# Refining a nanobody against a bacterial DUF1905 protein

The target was a bacterial protein containing a DUF1905 domain. Its binding site combined aromatic side chains on β-strands with a long neighboring loop and several polar residues, including lysines.

Target sequence: MIDLNYEFEAELWPYYFQTAVEGPAPATPWVFLTMPAEASDEIRFFKKTRTGFGSVKLTITIGATTWKTSGFPSKEHNAFIIPVKKDVRKAEGITLGDRVAVQVHVALDPF

Starting nanobody sequence: DVQLVESGGGLVQPGGSLRLSCAASESISNFLYMAWYRQGPGEQRELVAVINADDEITYADSVKGRFTISRDNAKNMVYLLMSNLRPEDTAVYYCNRDNKGPWGQGTQVTVSS

In silico complex, binder last:
Amino acid sequence: MIDLNYEFEAELWPYYFQTAVEGPAPATPWVFLTMPAEASDEIRFFKKTRTGFGSVKLTITIGATTWKTSGFPSKEHNAFIIPVKKDVRKAEGITLGDRVAVQVHVALDPF
Amino acid sequence: DVQLVESGGGLVQPGGSLRLSCAASESISNFLYMAWYRQGPGEQRELVAVINADDEITYADSVKGRFTISRDNAKNMVYLLMSNLRPEDTAVYYCNRDNKGPWGQGTQVTVSS
Repeated sequence: MIDLNYEFEAELWPYYFQTAVEGPAPATPWVFLTMPAEASDEIRFFKKTRTGFGSVKLTITIGATTWKTSGFPSKEHNAFIIPVKKDVRKAEGITLGDRVAVQVHVALDPF
Repeated sequence: DVQLVESGGGLVQPGGSLRLSCAASESISNFLYMAWYRQGPGEQRELVAVINADDEITYADSVKGRFTISRDNAKNMVYLLMSNLRPEDTAVYYCNRDNKGPWGQGTQVTVSS
């Protein structure tokens, strides 16, 4: 069992999902933040040697709210990107463009 | 490669209902989002409904109020419940994750009197 803990600031940015066909961007984007490159590199390193590639389960804290979600690998960002769901944004009074203090906990099973 | 298999299509009368299913070869909790698309005769594939990892959902305007996307992580399934079907809903329906290939064979939905 490896437990990784990170603290950083990140900006909330809009994620517009892409379709296989052309069309206008959705009116309501999803909201993400980007994990720092160094933290992402470390997680990818330990994940590669233990559980392989793909998403990583995270416990995230912003302000007073703690919740579980996943970090998703992004080639474009060269980092994990983390969704910040609407319930959290409402509870913390945060929106697109805000910079927020983020705490991340990752537990990687050896299995 | 992730394999996705669509099922549940068929022939139905206008006003009818169908439930489409999408079985994934790996855990759908690893996907940023799952979506249903459709392609009618001679048309481009278009988005129908999207559900992300946090259960936030977006529908195409043409299906809002009539279709419901859902997922069951325990069964590794994504569904599309289609109600009040119309002839213009006739298409091959595909599920996809994160807008990445490969696409499955799809499942045909035909709405005809």

All structures and binding outcomes here were predicted from models of the complex, and none was measured. Residues are numbered sequentially along each chain, without an antibody numbering scheme.

At the start, the nanobody's CDR1 and CDR2 lay against target Tyr15, Phe17, Trp30, Phe32 and Phe72. CDR2 also reached target Lys85 and Lys86, while CDR3 and the framework met the target loop running from Phe17 past Val21. Each trial mutated the best design so far, called the incumbent, and was compared with it.

## The aromatic patch and its neighboring loop

The first trial, with glycine in place of Asn30, valine in place of Tyr33 and threonine in place of Asn99, was expected to weaken binding greatly. In CDR1, Asn30 had hydrogen-bonded to target Ser55, and Tyr33 had rested on target Phe17 and Trp30. Both Tyr33 and CDR3's Asn99 had bonded to the backbone of target Gln18. The variant could not be placed reliably, and no single mutation could be blamed.

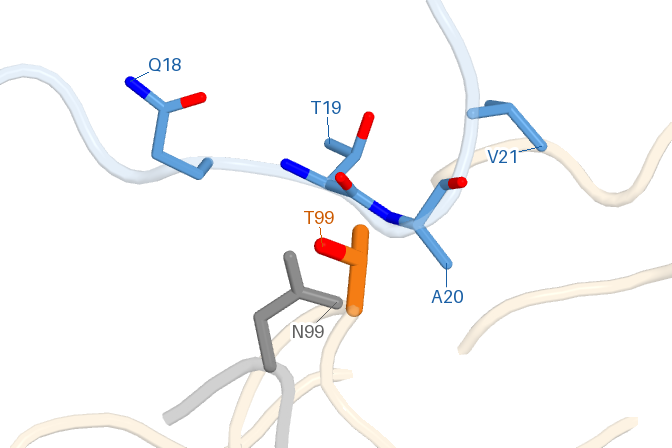
Threonine (orange) in place of Asn99 (gray), overlaid on the earlier pose beside target Gln18, Thr19, Ala20 and Val21 (blue). These views use one predicted model apiece and draw its polar contacts as dashes; the text counts only contacts that most of the models share.

Consider next serine in place of Leu32. It was predicted to hurt binding badly. This CDR1 leucine had nestled against target Tyr15, Phe32 and Phe72, whereas the serine variant found no dependable binding position. A small, polar side chain was probably a poor cover for those greasy rings.

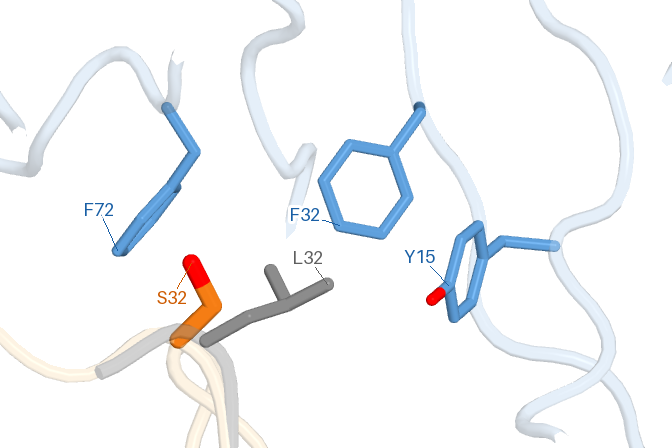
Serine in place of Leu32, overlaid on the earlier pose with target Tyr15, Phe32 and Phe72.

With arginine in place of Val50, the nanobody was predicted to bind far more weakly. The CDR2 valine had touched target Phe17 and Trp30, and no convincing complex emerged after the mutation. Arginine is long and costly to remove from water, which may have made it unsuitable for this nonpolar spot.

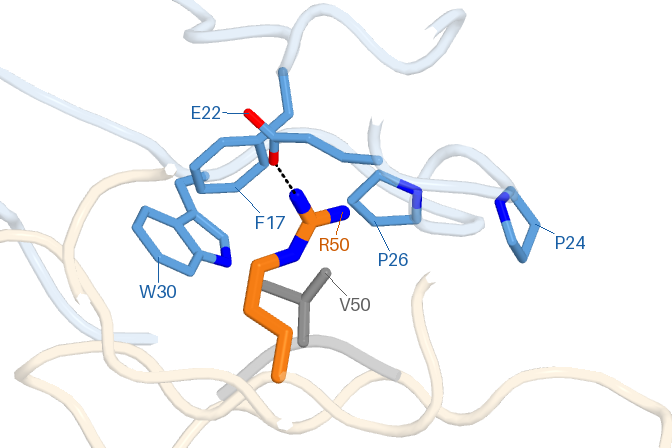
Arginine in place of Val50, with target Phe17, Glu22, Pro24, Pro26 and Trp30.

Owing to phenylalanine in place of Tyr33, the modeled complex strengthened. Removing the hydroxyl cost the hydrogen bond to the target's Gln18 backbone, but the ring stayed against target Phe17 and Trp30. In the framework, Tyr37 gained packing and a hydrogen bond to the backbone of target Ala20, and Leu47 reached target Pro26. The target loop may have settled more comfortably without the hydroxyl. This variant became the incumbent.

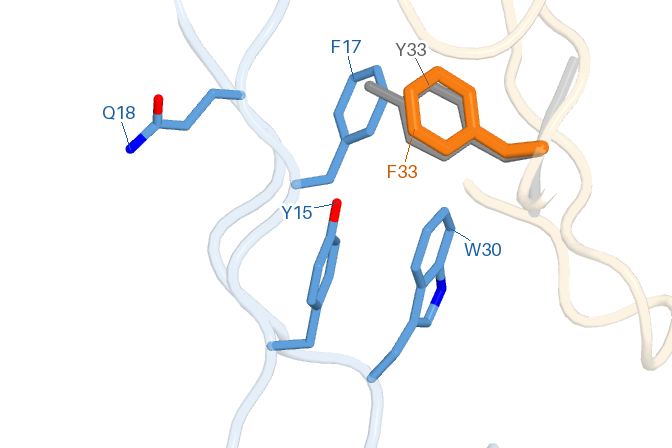
Phenylalanine in place of Tyr33, with target Tyr15, Phe17, Gln18 and Trp30.

Methionine in place of Ala53, isoleucine in place of Thr58 and leucine in place of Asn99 were together predicted to strongly disfavor complex formation. In CDR2, Met53 extended beyond target Phe72 to Thr69 and Ser70, while position 58 traded target Pro26 for Phe17 and Trp30. Leu99 met target Tyr15 and Phe17 but lacked asparagine's bond to the Gln18 backbone. The nanobody shifted, and its Tyr37 left target Ala20 and Val21. The new packing apparently did not repay the lost grip on the loop.

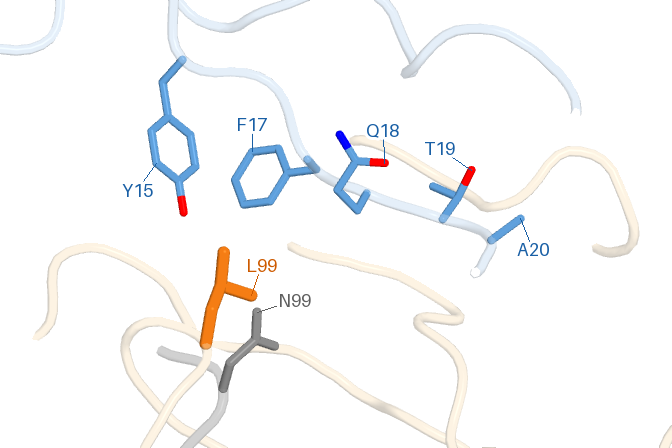
Leucine in place of Asn99, with target Tyr15 and Phe17 through Ala20.

Judged against the incumbent, a variant with tyrosine in place of Asn30, phenylalanine in place of Val50 and glycine in place of Asn52 had a much looser predicted hold. The original residues had engaged target Ser55, Phe17 and Trp30, and the new arrangement was too uncertain to interpret. Crowding by the added rings and extra CDR2 flexibility from glycine were both possible causes.

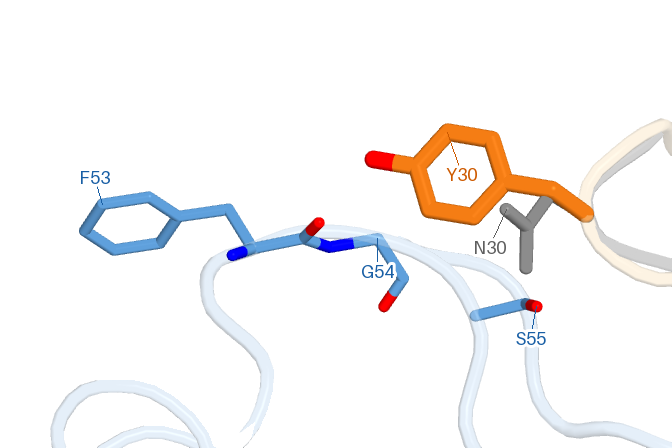
Tyrosine in place of Asn30, overlaid on the earlier pose near target Phe53, Gly54 and Ser55.

Tyrosine in place of Asn52, on its own, was expected to weaken binding sharply. The compact asparagine had leaned on target Trp30, and the variant yielded no trustworthy pose. An aromatic neighbor does not guarantee room for another ring, and this one may have disturbed the fit of CDR2.

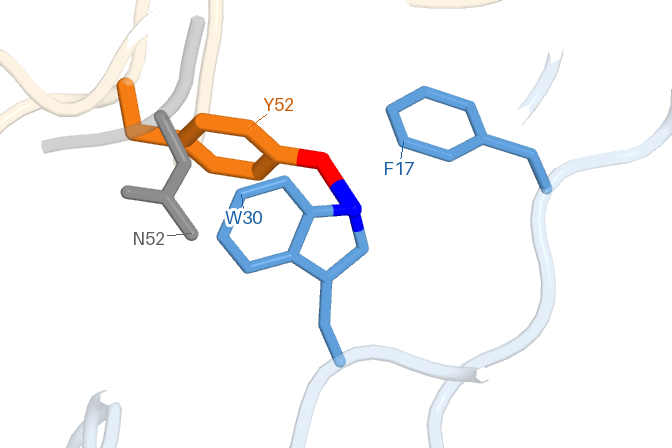
Tyrosine in place of Asn52, with target Phe17 and Trp30.

## CDR1 beside target Phe72

Now take isoleucine in place of Phe31. It left predicted binding about the same. Both side chains only grazed target Phe72, which probably explained the tolerance. Elsewhere, binder Phe33, Ala35 and Glu56 picked up contacts with the target's aromatic rings, while binder Tyr37 lost its hold on the loop. The incumbent kept Phe31.

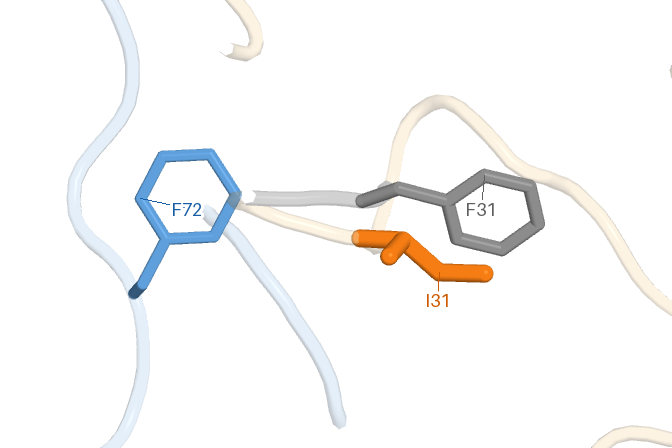
Isoleucine in place of Phe31, beside target Phe72.

Following the introduction of methionine in place of Leu32, the nanobody was predicted to bind more strongly. In the incumbent, leucine reached only target Phe32 and Phe72. Methionine kept both and recovered target Tyr15, although binder Asp54 lost touch with target Pro83. A longer, flexible chain with a polarizable sulfur plausibly fitted the rings better. Met32 joined Phe33 in the new incumbent.

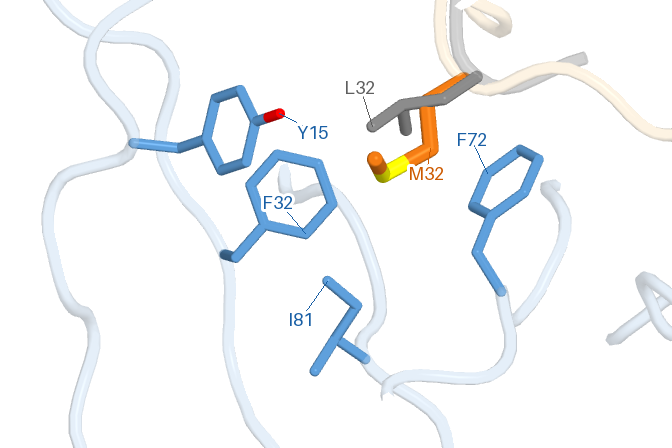
Methionine in place of Leu32, with target Tyr15, Phe32, Phe72 and Ile81.

## The polar rim and the aromatic center

With asparagine in place of Glu56, the computed complex weakened drastically. This CDR2 glutamate had lain along target Lys85 and hydrogen-bonded to the backbone of target Lys86. The variant had no clear docking position. Being shorter and neutral, asparagine may have lost both the reach to that backbone and the attraction to the lysines.

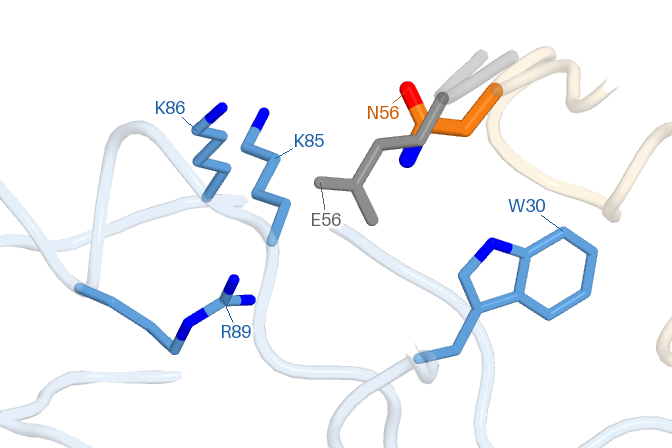
Asparagine in place of Glu56, with target Trp30, Lys85, Lys86 and Arg89.

Asparagine in place of Ser29, tryptophan in place of Phe33 and aspartate in place of Asn99 were predicted to leave complex formation largely unaffected. CDR1 position 29 kept its backbone bond to target Ser55. Trp33 held target Phe17 and Trp30 but missed Tyr15, which Phe33 had by then reached. Asp99 bonded to target Thr19 and the Ala20 backbone instead of Gln18. Binder Leu47 gained a backbone bond with target Glu22 as binder Tyr37 lost its bond to target Ala20. Gains and losses may have canceled, and the incumbent stayed.

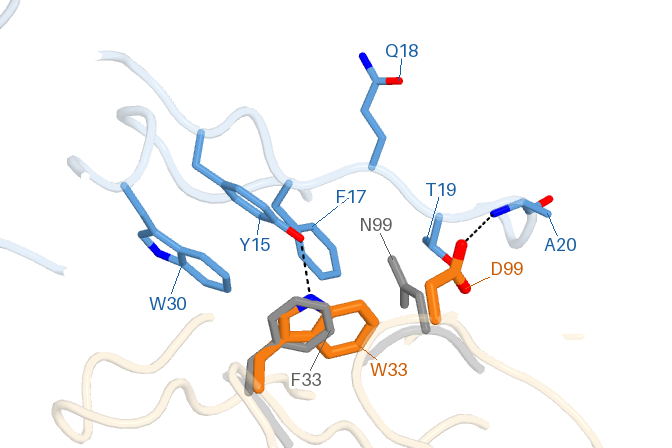
Tryptophan in place of Phe33 and aspartate in place of Asn99, with target Tyr15, Phe17 through Ala20, and Trp30.

Compared with the incumbent, the variant carrying tryptophan in place of Phe31, leucine in place of Phe33 and aspartate in place of Asn52 had a far looser modeled grip. Its contacts could not be assigned with confidence. Binder Phe33 and Asn52 had both touched target Trp30, so removing a ring and adding a charge there could each have contributed.

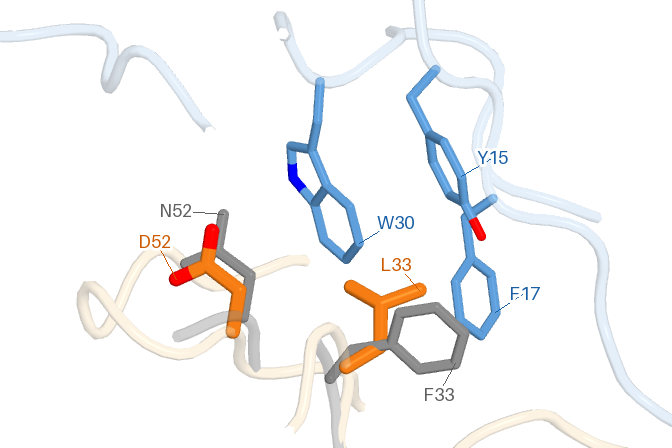
Leucine in place of Phe33 and aspartate in place of Asn52, overlaid on the earlier pose with target Tyr15, Phe17 and Trp30.

Aspartate in place of Asn30 was expected to leave binding roughly as it was. The similarly shaped side chain preserved the hydrogen bond to target Ser55. Binder Ser29 gained a bond to target Lys57 without evident benefit, and the mutation was not kept.

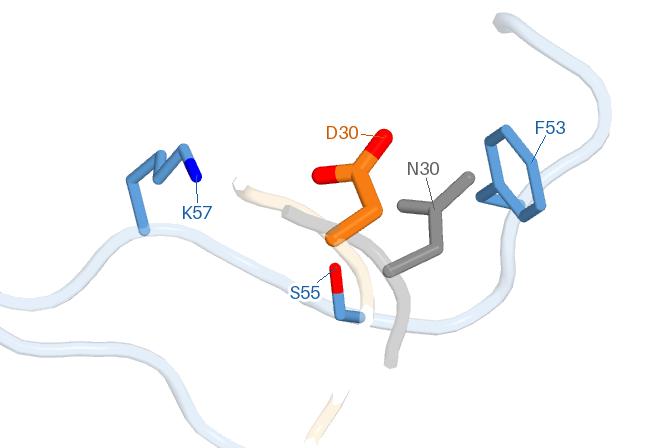
Aspartate in place of Asn30, with target Phe53, Ser55 and Lys57.

Turn to isoleucine in place of Phe33. It hurt predicted binding. Isoleucine still met target Phe17 and Trp30 but no longer reached Tyr15. Although hydrophobic, its branched chain probably matched these rings less well than a broad, flat face.

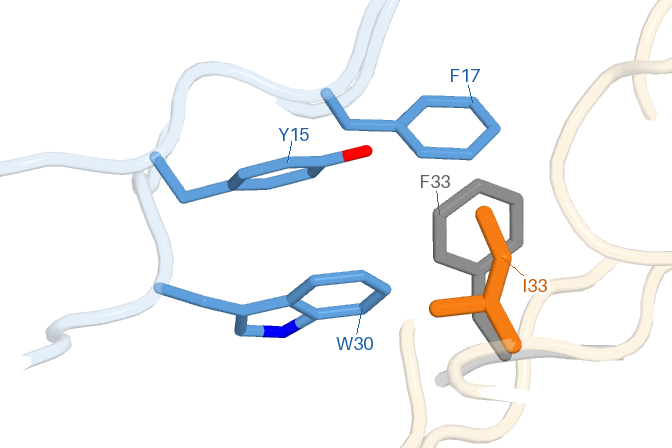
Isoleucine in place of Phe33, with target Tyr15, Phe17 and Trp30.

After glutamine was put in place of Glu56, the nanobody was computed to bind more weakly. Glutamine rested on target Trp30 and gave up the contacts with target Lys85 and Lys86, while binder Asn99 slipped off target Thr19. Because glutamine matches glutamate in length, the loss suggested that charge mattered. The larger loss with asparagine suggested that reach mattered too.

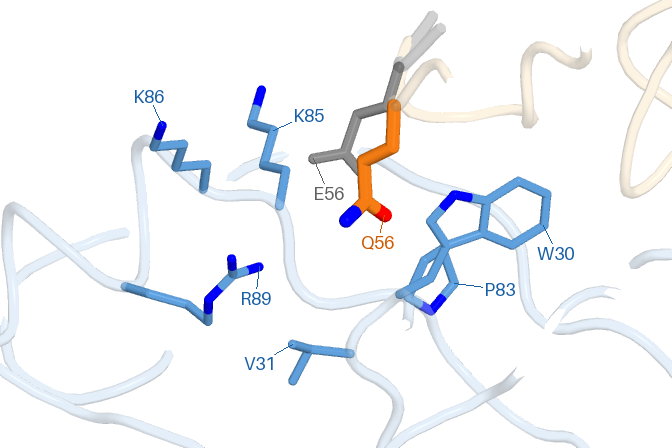
Glutamine in place of Glu56, with target Trp30, Pro83, Lys85, Lys86 and Arg89.

## Across the strands, from target Lys57 to Trp30

Owing to glutamate in place of Ser29, asparagine in place of Ala53 and serine in place of Thr58, the predicted complex grew stronger. Glu29 retained the backbone bond to target Ser55 and added a salt bridge with target Lys57. Asn53 stayed against target Phe72 and added a hydrogen bond to target Ser70. Ser58 touched target Pro26, as threonine had. Adding polar partners while preserving packing was a plausible explanation, though no mutation was tested alone. All three entered the incumbent.

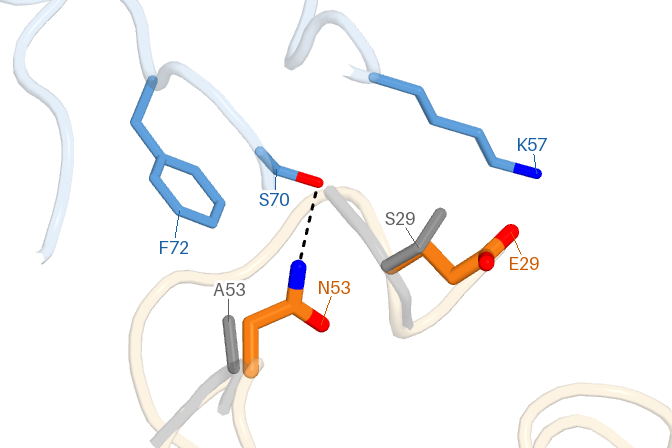
Glutamate in place of Ser29 and asparagine in place of Ala53, with target Lys57, Ser70 and Phe72.

Tyrosine in place of Phe31, tyrosine in place of Asn52 and threonine in place of Ser58 were expected to disfavor complex formation heavily. Binder positions 31 and 58 kept their contacts, while Tyr52 spread across target Phe17 as well as Trp30. Binder Met32 and Asp54 also met target Trp30, but Phe33 lost target Tyr15 and Trp30, and Asp54 lost its bond to target Thr69. Tyr52 was the likeliest cause, given its earlier result alone.

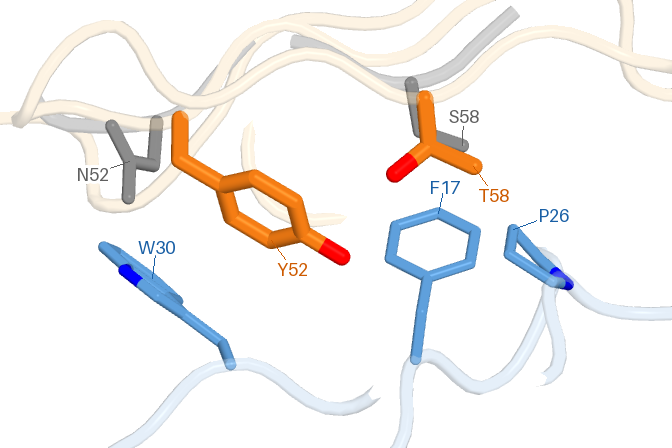
Tyrosine in place of Asn52 and threonine in place of Ser58, with target Phe17, Pro26 and Trp30.

Set against the incumbent, the variant with glutamate in place of Asn30, isoleucine in place of Phe31 and isoleucine in place of Asn53 had a looser predicted hold. Glu30 still bonded to target Ser55, adding a bond to Ser70 and a salt bridge with Lys57. Ile31 only brushed target Phe72, and Ile53 kept that ring but lost the bond to target Ser70. Despite extra aromatic packing elsewhere, binder Glu29 and Tyr37 lost hydrogen bonds, and Met32 left target Tyr15. Richer contacts at one position apparently came at the expense of others.

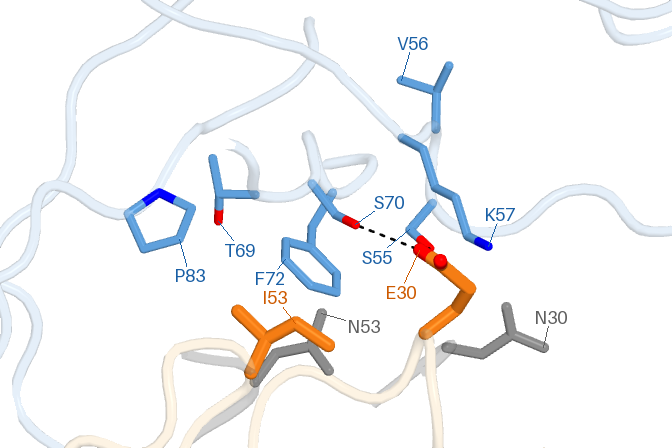
Glutamate in place of Asn30 and isoleucine in place of Asn53, with target Ser55, Lys57, Thr69, Ser70 and Phe72.

Leucine in place of Phe33 was expected to weaken binding. Leucine touched the same target residues, Tyr15, Phe17 and Trp30, so its own contacts did not explain the loss. Some contacts formed elsewhere, but binder Glu29 lost its salt bridge and binder Tyr37 moved from target Ala20 and Val21 to Phe17. The flat ring may have helped seat the wider interface.

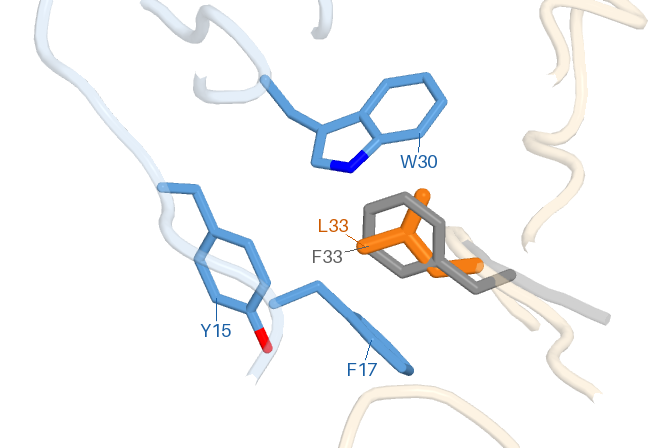
Leucine in place of Phe33, with target Tyr15, Phe17 and Trp30.

## The whole interface

The best design carried Glu29, Met32, Phe33, Asn53 and Ser58. It was predicted to bind far better than the starting nanobody, with moderate confidence in the modeled interface.

Final nanobody sequence: DVQLVESGGGLVQPGGSLRLSCAASESIENFMFMAWYRQGPGEQRELVAVINNDDEISYADSVKGRFTISRDNAKNMVYLLMSNLRPEDTAVYYCNRDNKGPWGQGTQVTVSS

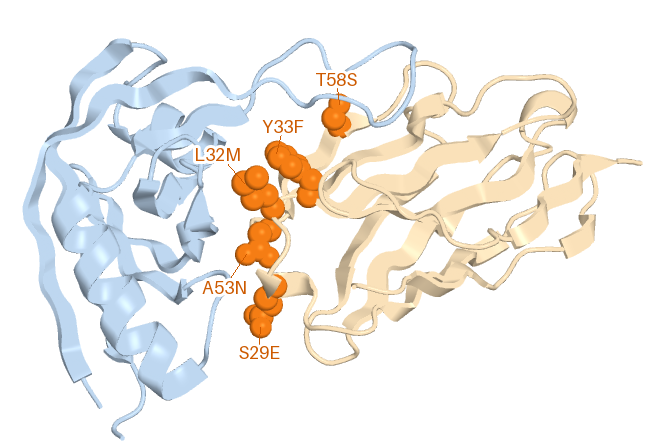
The final complex, with the target pale blue, the nanobody pale orange and the side chains that differ from the start as orange spheres.

The predictions favored a binder that covered the target's aromatic patch with a flexible hydrophobic side chain at position 32 and an aromatic ring at 33, best supplied by methionine and phenylalanine. Beside target Phe17 and Trp30, they favored the binder's compact Val50 and Asn52. At the rim, they favored a long, negatively charged side chain at binder position 56, facing target Lys85 and Lys86. Binder Glu29 and Asn53, paired with target Lys57 and Ser70, were favored as a set with Ser58. Binder Tyr37 and Asn99 held the target loop's backbone, although that arrangement tolerated some change, as did the peripheral position 31.

The binder choices to avoid, by these predictions, were serine at 32, branched aliphatic side chains at 33, arginine at 50, tyrosine at 52 and neutral amides at 56.